# Fitting a helical minibinder to a stress-response barrel protein

A surface that mixes nonpolar patches with charged side chains poses two problems at once: a binder must cover the patches closely, and it must leave the charges either paired or in contact with water. The site considered here, on a stress-response A/B barrel domain-containing protein from Burkholderiales, is such a surface, built from helices and adjoining loops.

Target sequence: MTIRHVVLWRLHQPTEAERFAQELRSCAGIVPGMLGFEVAARSAHIDGSADVCLIASFADEAALRAYEQHPLHRRVSAALAPVRRERHAMDFEVPA

The starting design is a 93-residue minibinder that meets the site with its first and third helices.

Starting sequence: MKKKKSKKEKEAEKLIKELKKWQKRVDKLYFIYFQEKESLSKEELREILDVLKKALKYAEELLKFDVEDKRLLYYLVEAYREMLKEIIKLIEK

A model of the two together, with the target as the first chain:
């Protein structure tokens, strides 16, 4: 089974959404078991309550934990913490 | 409106290519380290350290250039320095 990692953010300043997303993209591929990694800022012409979305897939829990604890990920997350207003996350198993 | 690349721009492009090459190796080896560090021999740890040193060298050299997304490069350099410190600690244990 694979793990789907979904995160939604609201930002203090929604105009920073593309920069926020670009910094998250630096974490793409940093662990071997990352099967998918997609980050998007909300399209300006489509209404929504969140400003940025990340959808990633991991081969197993070991890959997810290696991603979460990766020194690059930790530094990017720390740099983005003051920018985010809200963060909501869900990890769930899906068939391979 | 094609412009001639400067000597510095060509040098930076070479460093980026080398960094990407070594970064791919670091990503694989650090994942092994993360999962198995308690069972890796000192020789295995030194091999991982050697690859990480090369990747870090290219990343640090690239910081001397005016490159796109320099903040992200700085994060990568700091991440590699942390990985180095972790592995050295285990070797010296």
């Amino acid at each position: 089974m694979t793990i789907r990692h979904v995160v939604l953010w609201r930002l203090h300043q929604p105009t920073e959404a593309e920069r926020f997303a670009q910094e998250l993209r630096s974490c793409a591929g940093i662990v071997p078991g990352m099967l998918g990694f997609e980050v998007a800022a909300r399209s300006a012409h489509i209404d929504g309550s969140a400003d940025v979305c990340l959808i990633a897939s991991f081969a197993d829990e070991a890959a997810l934990r290696a991603y979460e604890q990766h020194p690059l990920h930790r530094r990017v997350s720390a740099a983005l913490a003051p920018v985010r207003r809200e963060r909501h996350a869900m990890d769930f198993e899906v068939p391979a | 409106m094609k412009k001639k690349k400067s000597k510095k721009e060509k040098e930076a492009e070479k460093l980026i290519k080398e960094l990407k090459k070594w970064q791919k190796r670091v990503d694989k080896l650090y994942f092994i380290y993360f999962q198995e560090k308690e069972s890796l021999s000192k020789e295995e740890l030194r091999e991982i350290l050697d690859v990480l040193k090369k990747a870090l060298k290219y990343a640090e050299e690239l910081l001397k250039f005016d490159v796109e997304d320099k903040r992200l490069l700085y994060y990568l350099v700091e991440a590699y320095r942390e990985m180095l410190k972790e592995i050295i600690k285990l070797i010296e244990k």

All structures here are computed, and each outcome comes from comparing predicted interfaces, not from measurement. Each trial makes one or more swaps in the working design, the best binder so far, and is judged against it.

## Trial 1: Leu72 to Ser and Tyr75 to Leu

With Leu72 to Ser and Tyr75 to Leu in binder helix 3, predicted affinity rises. Binder Leu72 lay against target Glu23 and Ser26, polar company for a hydrocarbon, whereas serine hydrogen-bonds to that glutamate. Binder Tyr75 touched target Ala79, while the new leucine rests on target Arg75 and Val76.

Nearby, binder Arg71 trades its salt bridge with target Glu23 for a hydrogen bond to the backbone of target Ala79, and binder Leu76 meets target Leu72. Neither swap can be credited alone, and both enter the working design.

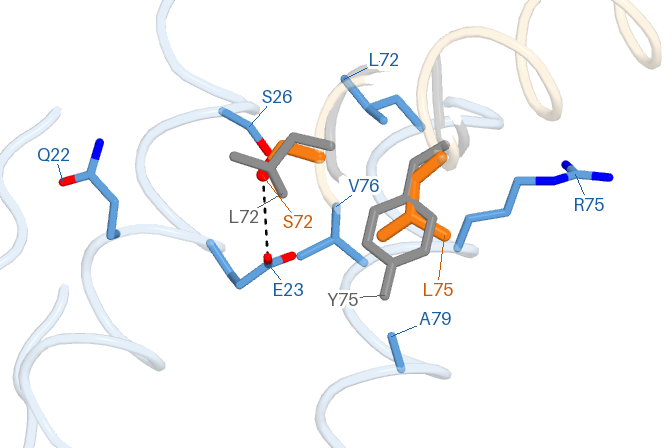
Leu72 to Ser and Tyr75 to Leu, with old side chains gray, new ones orange, and target residues including Glu23, Arg75 and Val76 blue. Dashes in these pictures mark polar contacts in a single prediction; the description keeps to bonds found in a majority of the models.

## Trial 2: Ser72 to Leu and Leu75 to Lys

Ser72 to Leu with Leu75 to Lys underperforms badly in silico, yielding no reliable pose. Leucine cannot keep the hydrogen bond to target Glu23, and lysine would bring a positive charge beside target Arg75. Either could contribute, and both are dropped.

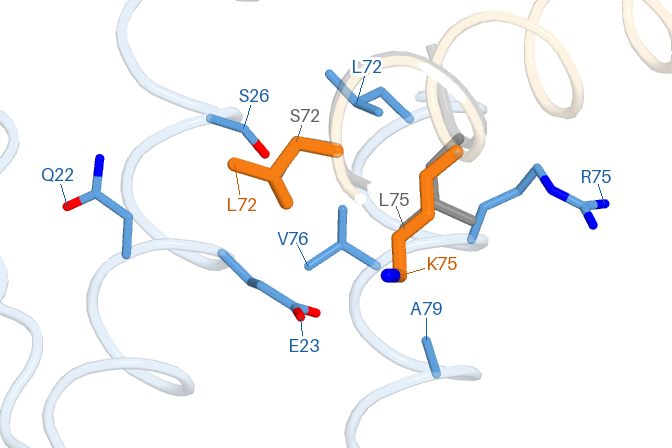
Ser72 to Leu and Leu75 to Lys near target Glu23, Ser26, Arg75 and Val76.

## Trial 3: Ala79 to Gly

Changing binder Ala79 to Gly makes predicted affinity fall sharply. The alanine's methyl group sits against target Pro71 and Leu72, and without it the binder cannot be placed with confidence. Glycine probably leaves a gap and may also loosen helix 3, so alanine stays.

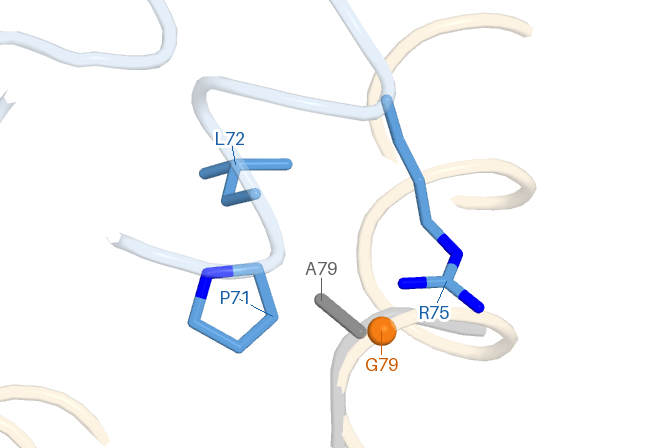
Ala79 to Gly, overlaid on the earlier pose beside target Pro71, Leu72 and Arg75.

## Trial 4: Leu75 to Phe

Leu75 to Phe scores about level with the working design. The ring keeps leucine's contacts with target Arg75 and Val76 and adds target Ala79. Binder Arg71 regains its salt bridge, but binder Ser72 loses its hydrogen bond and binder Leu76 leaves target Leu72. Gains and losses appear to cancel, and leucine is retained.

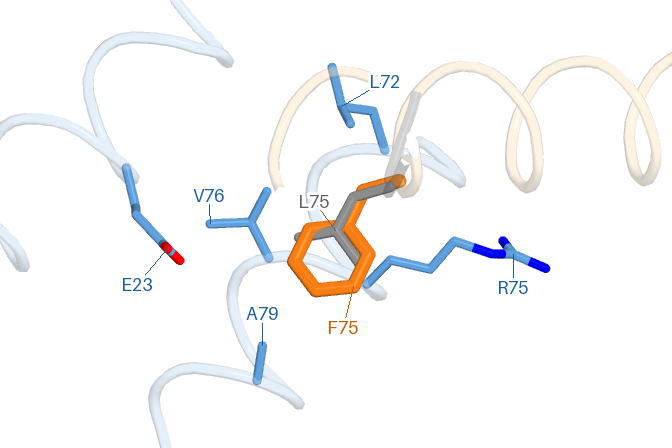
Leu75 to Phe among target Glu23, Leu72, Arg75, Val76 and Ala79.

## Trial 5: Arg71 to Glu

After Arg71 to Glu, the binder is predicted to bind far more weakly. Reversing the charge could ease repulsion from target Arg19, yet no dependable complex emerges. A likely reason is that glutamate cannot donate arginine's hydrogen bond to the backbone of target Ala79, and target Glu23 may also repel it. Arginine stays.

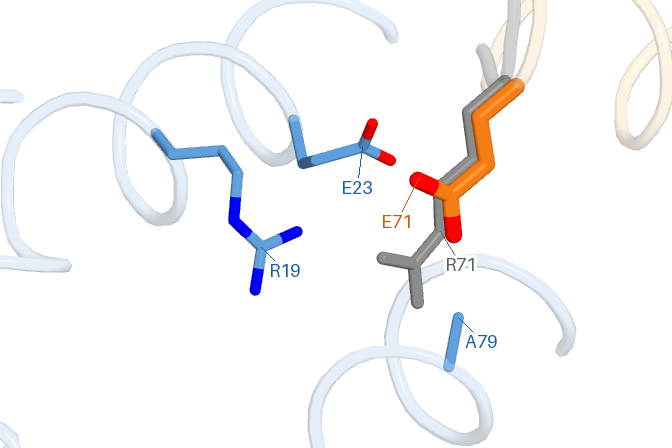
Arg71 to Glu, superposed on the earlier pose with target Arg19, Glu23 and Ala79.

## Trial 6: Glu78 to Leu and Met83 to Val

Together, Glu78 to Leu and Met83 to Val score far below the working design and are discarded. The pose becomes uncertain. Leucine cannot replace the glutamate's salt bridge with target Arg75, and valine may be too short to reach target His70 and Pro71 as methionine does.

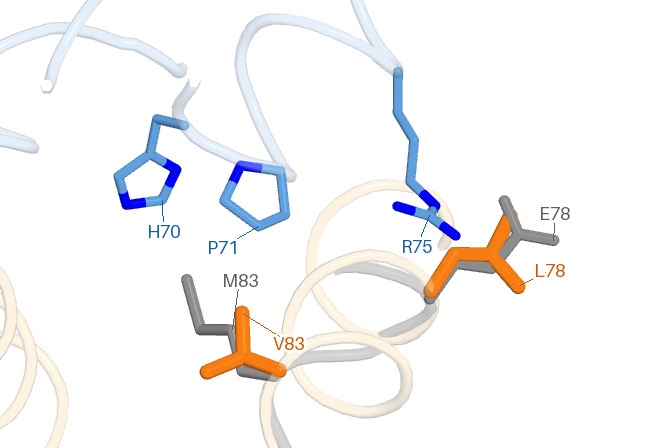
Glu78 to Leu and Met83 to Val, laid over the earlier pose by target His70, Pro71 and Arg75.

## Trial 7: Asp69 to Gly and Glu82 to Asp

Pairing Asp69 to Gly with Glu82 to Asp lowers predicted affinity steeply and leaves no trustworthy pose. Binder Asp69, in a loop, only grazes target Gln22, while binder Glu82 touches target Pro71 and forms salt bridges with target Arg74 and Arg75. A looser loop or a shorter acid could be responsible. Neither swap is kept.

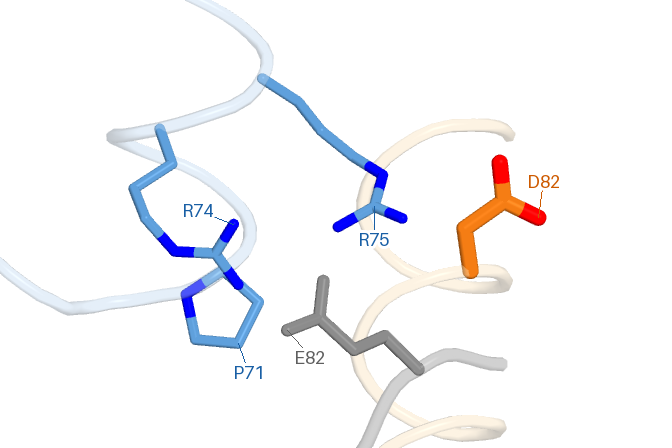
Glu82 to Asp, overlaid on the earlier pose near target Pro71, Arg74 and Arg75.

## Trial 8: Asp27 to Asn

Asp27 to Asn, in binder helix 1, outperforms the working design in silico. Both residues lie against target Ile30, but asparagine adds a hydrogen bond to the backbone of target Gly29. Its amide can donate to a carbonyl, which a charged aspartate cannot. This plausibly outweighs the packing lost between binder Glu82 and target Arg75, and between binder Met83 and target His70. Asn27 joins the working design.

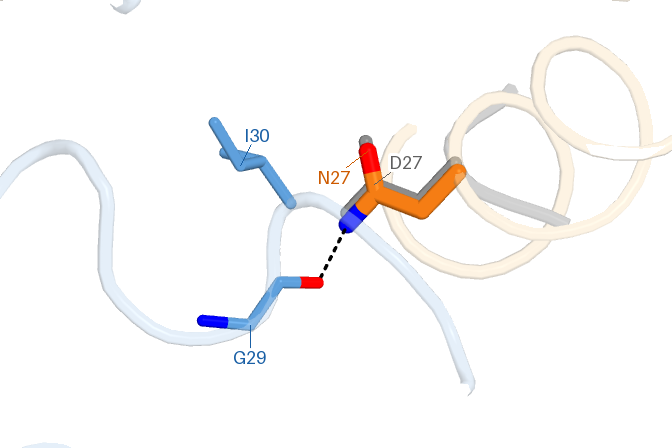
Asp27 to Asn beside target Gly29 and Ile30.

## Trial 9: Lys54 to Thr and Glu82 to Asp

Lys54 to Thr with Glu82 to Asp leaves predicted affinity about unchanged. Binder position 54, in helix 2, has no lasting target contact either way. The shorter acid holds target Arg75 but loses Arg74 and Pro71. New contacts may compensate: binder Tyr30 and Met83 reach target His70, and binder Leu75 reaches target Ala79. The pair is not adopted.

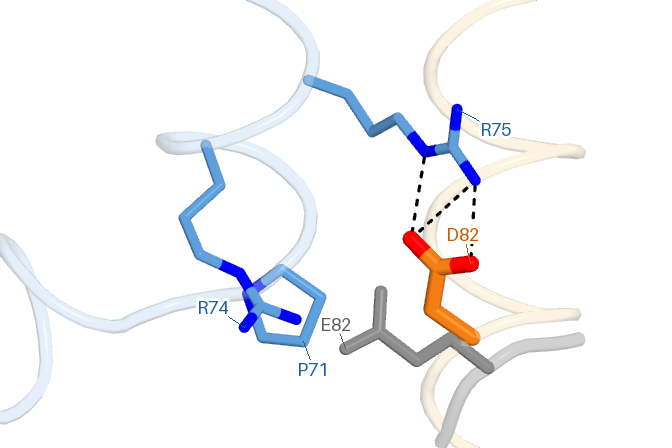
Glu82 to Asp with target Pro71, Arg74 and Arg75.

## Trial 10: Asn27 to Lys and Arg71 to Phe

A binder carrying Asn27 to Lys and Arg71 to Phe underperforms heavily in silico and has no convincing placement. Both original side chains hydrogen-bond to the target backbone, at Gly29 and Ala79 respectively. Phenylalanine offers no donor and lysine has a different reach, so both bonds may be lost. The originals remain.

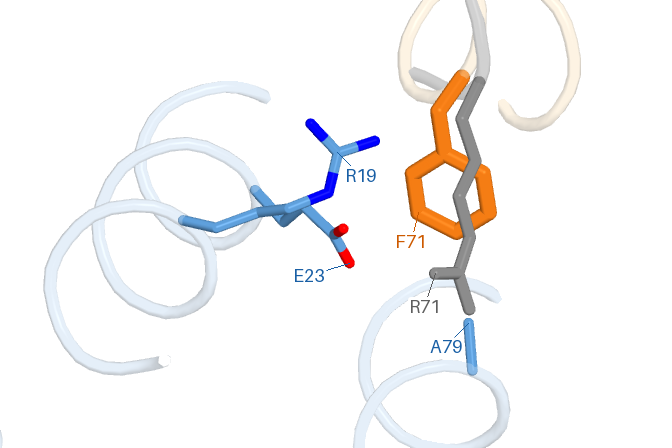
Arg71 to Phe, set onto the earlier pose near target Arg19, Glu23 and Ala79.

## Trial 11: Phe34 to Asn and Ala79 to Tyr

Phe34 to Asn plus Ala79 to Tyr scores far below the working design and is set aside. Without a reliable pose, only the old contacts offer clues. Asparagine would probably cover less of target Arg65, Ala66 and Gln69 than the ring does, while tyrosine may crowd target Pro71 and Leu72.

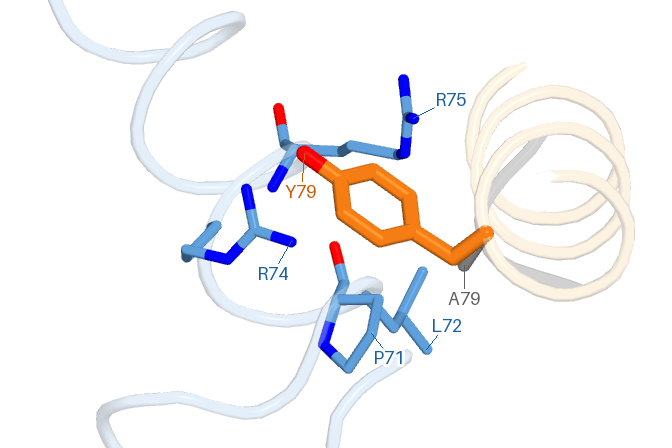
Ala79 to Tyr, superposed on the earlier pose by target Pro71, Leu72, Arg74 and Arg75.

## Trial 12: Gln35 to Leu and Glu82 to Asp

With Gln35 to Leu and Glu82 to Asp, the binder is predicted to bind about as tightly as before. Either residue at binder position 35 merely brushes target Ala62. The aspartate again keeps only the bridge to target Arg75, while binder Tyr30 and Leu75 pick up target His70 and Ala79 respectively. The working design stands.

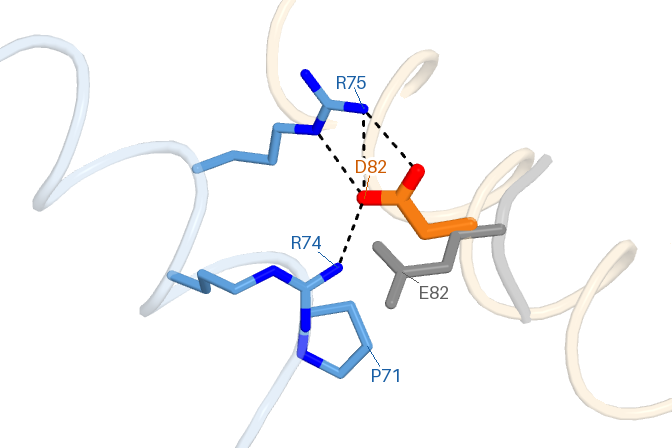
Glu82 to Asp alongside target Pro71, Arg74 and Arg75.

## Trial 13: Phe31 to Val

When binder Phe31 changes to Val, predicted affinity falls a long way. The ring spans target Pro32 in a loop and target Ala63 and Ala66 in a helix. Valine touches only the target loop, at Val31 and Pro32. Losing that span probably explains the drop, despite a new contact between binder Tyr30 and target His70. Phenylalanine stays.

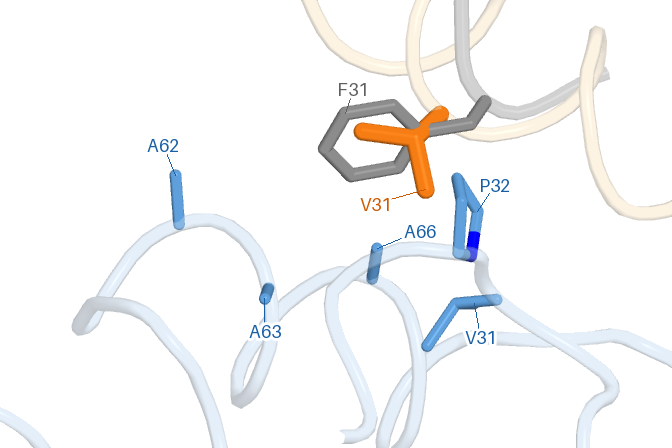
Phe31 to Val facing target Val31, Pro32, Ala63 and Ala66.

## Trial 14: Phe31 to Ile and Glu78 to Val

Phe31 to Ile combined with Glu78 to Val greatly underperforms in silico. Isoleucine reaches only target Pro32, and valine touches target Arg75 without pairing with its charge. Binder Tyr30 gains contacts with target Val31 and Ala66, including a backbone hydrogen bond to the latter, while binder Glu82 leaves target Pro71. The missing ring echoes trial 13, though either swap may contribute. Both are rejected.

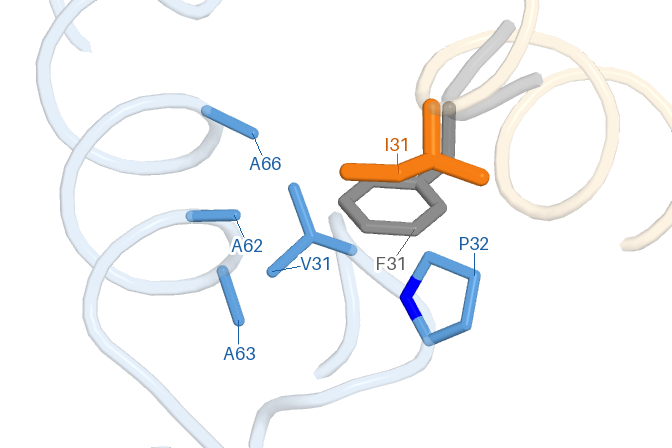
Phe31 to Ile facing target Val31, Pro32, Ala63 and Ala66.

## Trial 15: Glu82 to Asp

On its own, Glu82 to Asp scores roughly even with the working design and is not carried forward. The contact changes resemble trial 12, with the bridge to target Arg75 preserved, and binder Asp69 sits near the like charge of target Glu23. This tolerance points to Asp69 to Gly as the likelier culprit in trial 7, although that binder lacked Asn27.

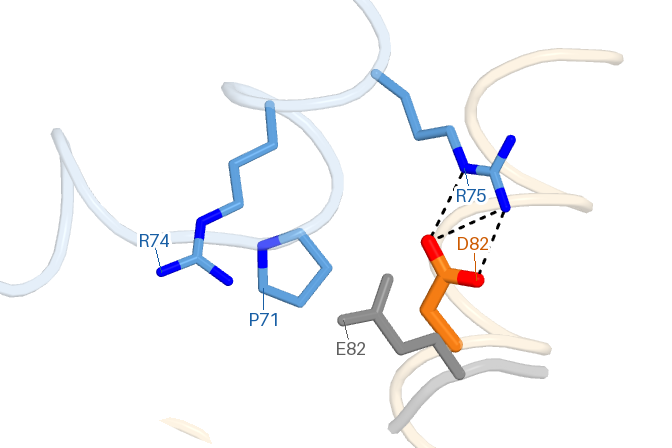
Glu82 to Asp next to target Pro71, Arg74 and Arg75.

## Trial 16: Lys5 to Pro

Lys5 to Pro hardly moves predicted affinity. The position lies in a loop near the binder's start, where neither residue steadily touches the target. Binder Glu82 regains packing against target Arg75 without evident benefit, and lysine is kept.

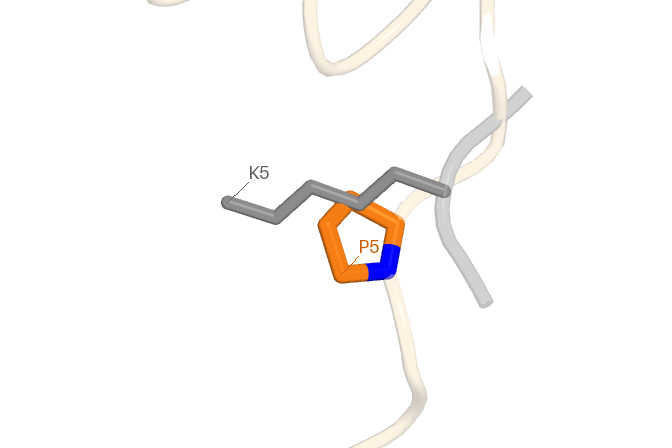
Lys5 to Pro, with no target residue near enough to draw.

## Trial 17: Phe31 to Met and Ala79 to Asn

Given Phe31 to Met and Ala79 to Asn, the binder is predicted to bind much more weakly, and its position is unresolved. Flexible methionine may be a poor substitute for the flat ring, and asparagine would push a larger, polar group toward target Pro71 and Leu72. Neither swap is retained.

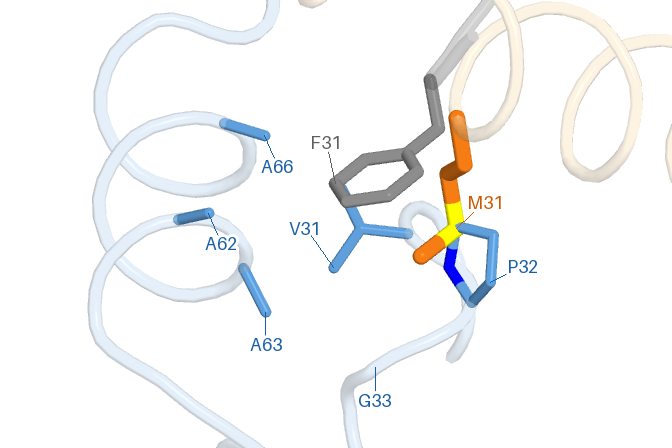
Phe31 to Met, laid over the earlier pose near target Pro32, Ala63 and Ala66.

## Trial 18: Leu76 to Phe and Ala79 to Gly

Leu76 to Phe with Ala79 to Gly scores far below the working design and gives no credible pose. Both original residues contact target Leu72. Glycine alone was damaging in trial 3, and a bulkier neighbour does not rescue it, though the ring's own effect is unknown. Both swaps are dropped.

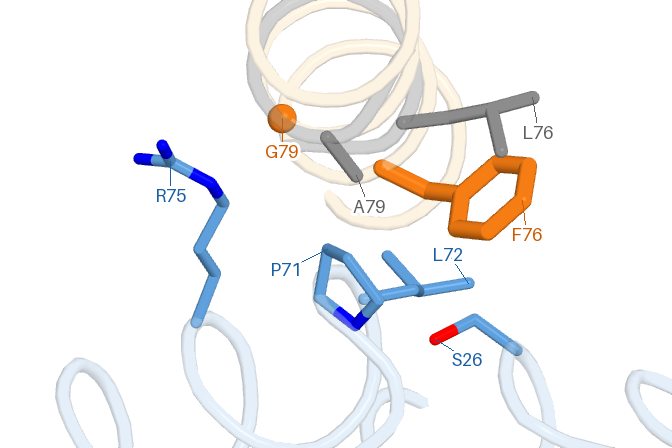
Leu76 to Phe and Ala79 to Gly, overlaid on the earlier pose with target Ser26, Pro71, Leu72 and Arg75.

## What this target wants from a binder

The best design overall carries Asp27 to Asn, Leu72 to Ser and Tyr75 to Leu. It has a confidently modelled interface and is predicted to bind more tightly than the starting design.

Final sequence: MKKKKSKKEKEAEKLIKELKKWQKRVNKLYFIYFQEKESLSKEELREILDVLKKALKYAEELLKFDVEDKRSLYLLVEAYREMLKEIIKLIEK

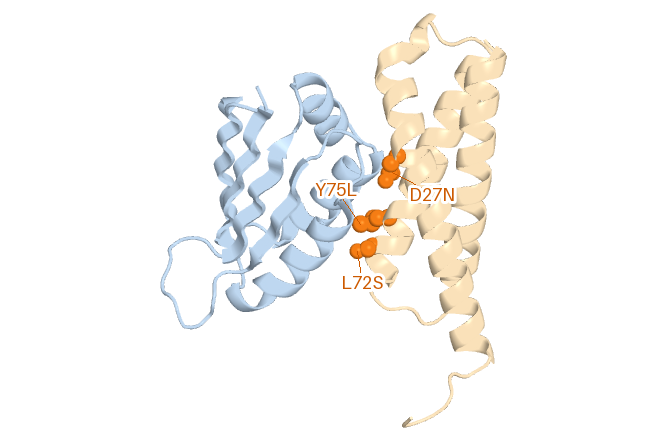
The final complex, with the target pale blue, the binder pale orange and side chains that differ from the start as orange spheres.

On binder helix 1, the predictions favor a neutral hydrogen-bond donor at position 27, facing the backbone of target Gly29, and a phenylalanine at 31 that reaches from the target's loop to its helix. Binder Tyr30 and Phe34 extend this aromatic surface, though neither is tested alone.

On binder helix 3, they favor arginine at 71 for its backbone hydrogen bond, leucine or phenylalanine at 75, and a small alanine at 79, flanked by nonpolar Leu76 and Met83. Serine at 72 is supported only together with leucine at 75. Acids at binder positions 78 and 82 pair with target Arg75, and either glutamate or aspartate serves at 82.

The predictions argue most directly against valine at binder position 31, glutamate at 71 and glycine at 79. Paired swaps also caution, less conclusively, against glycine at 69, lysine at 75, losing the acid at 78 and enlarging 79. The swaps tried at peripheral positions 5, 35 and 54 bring no predicted gain.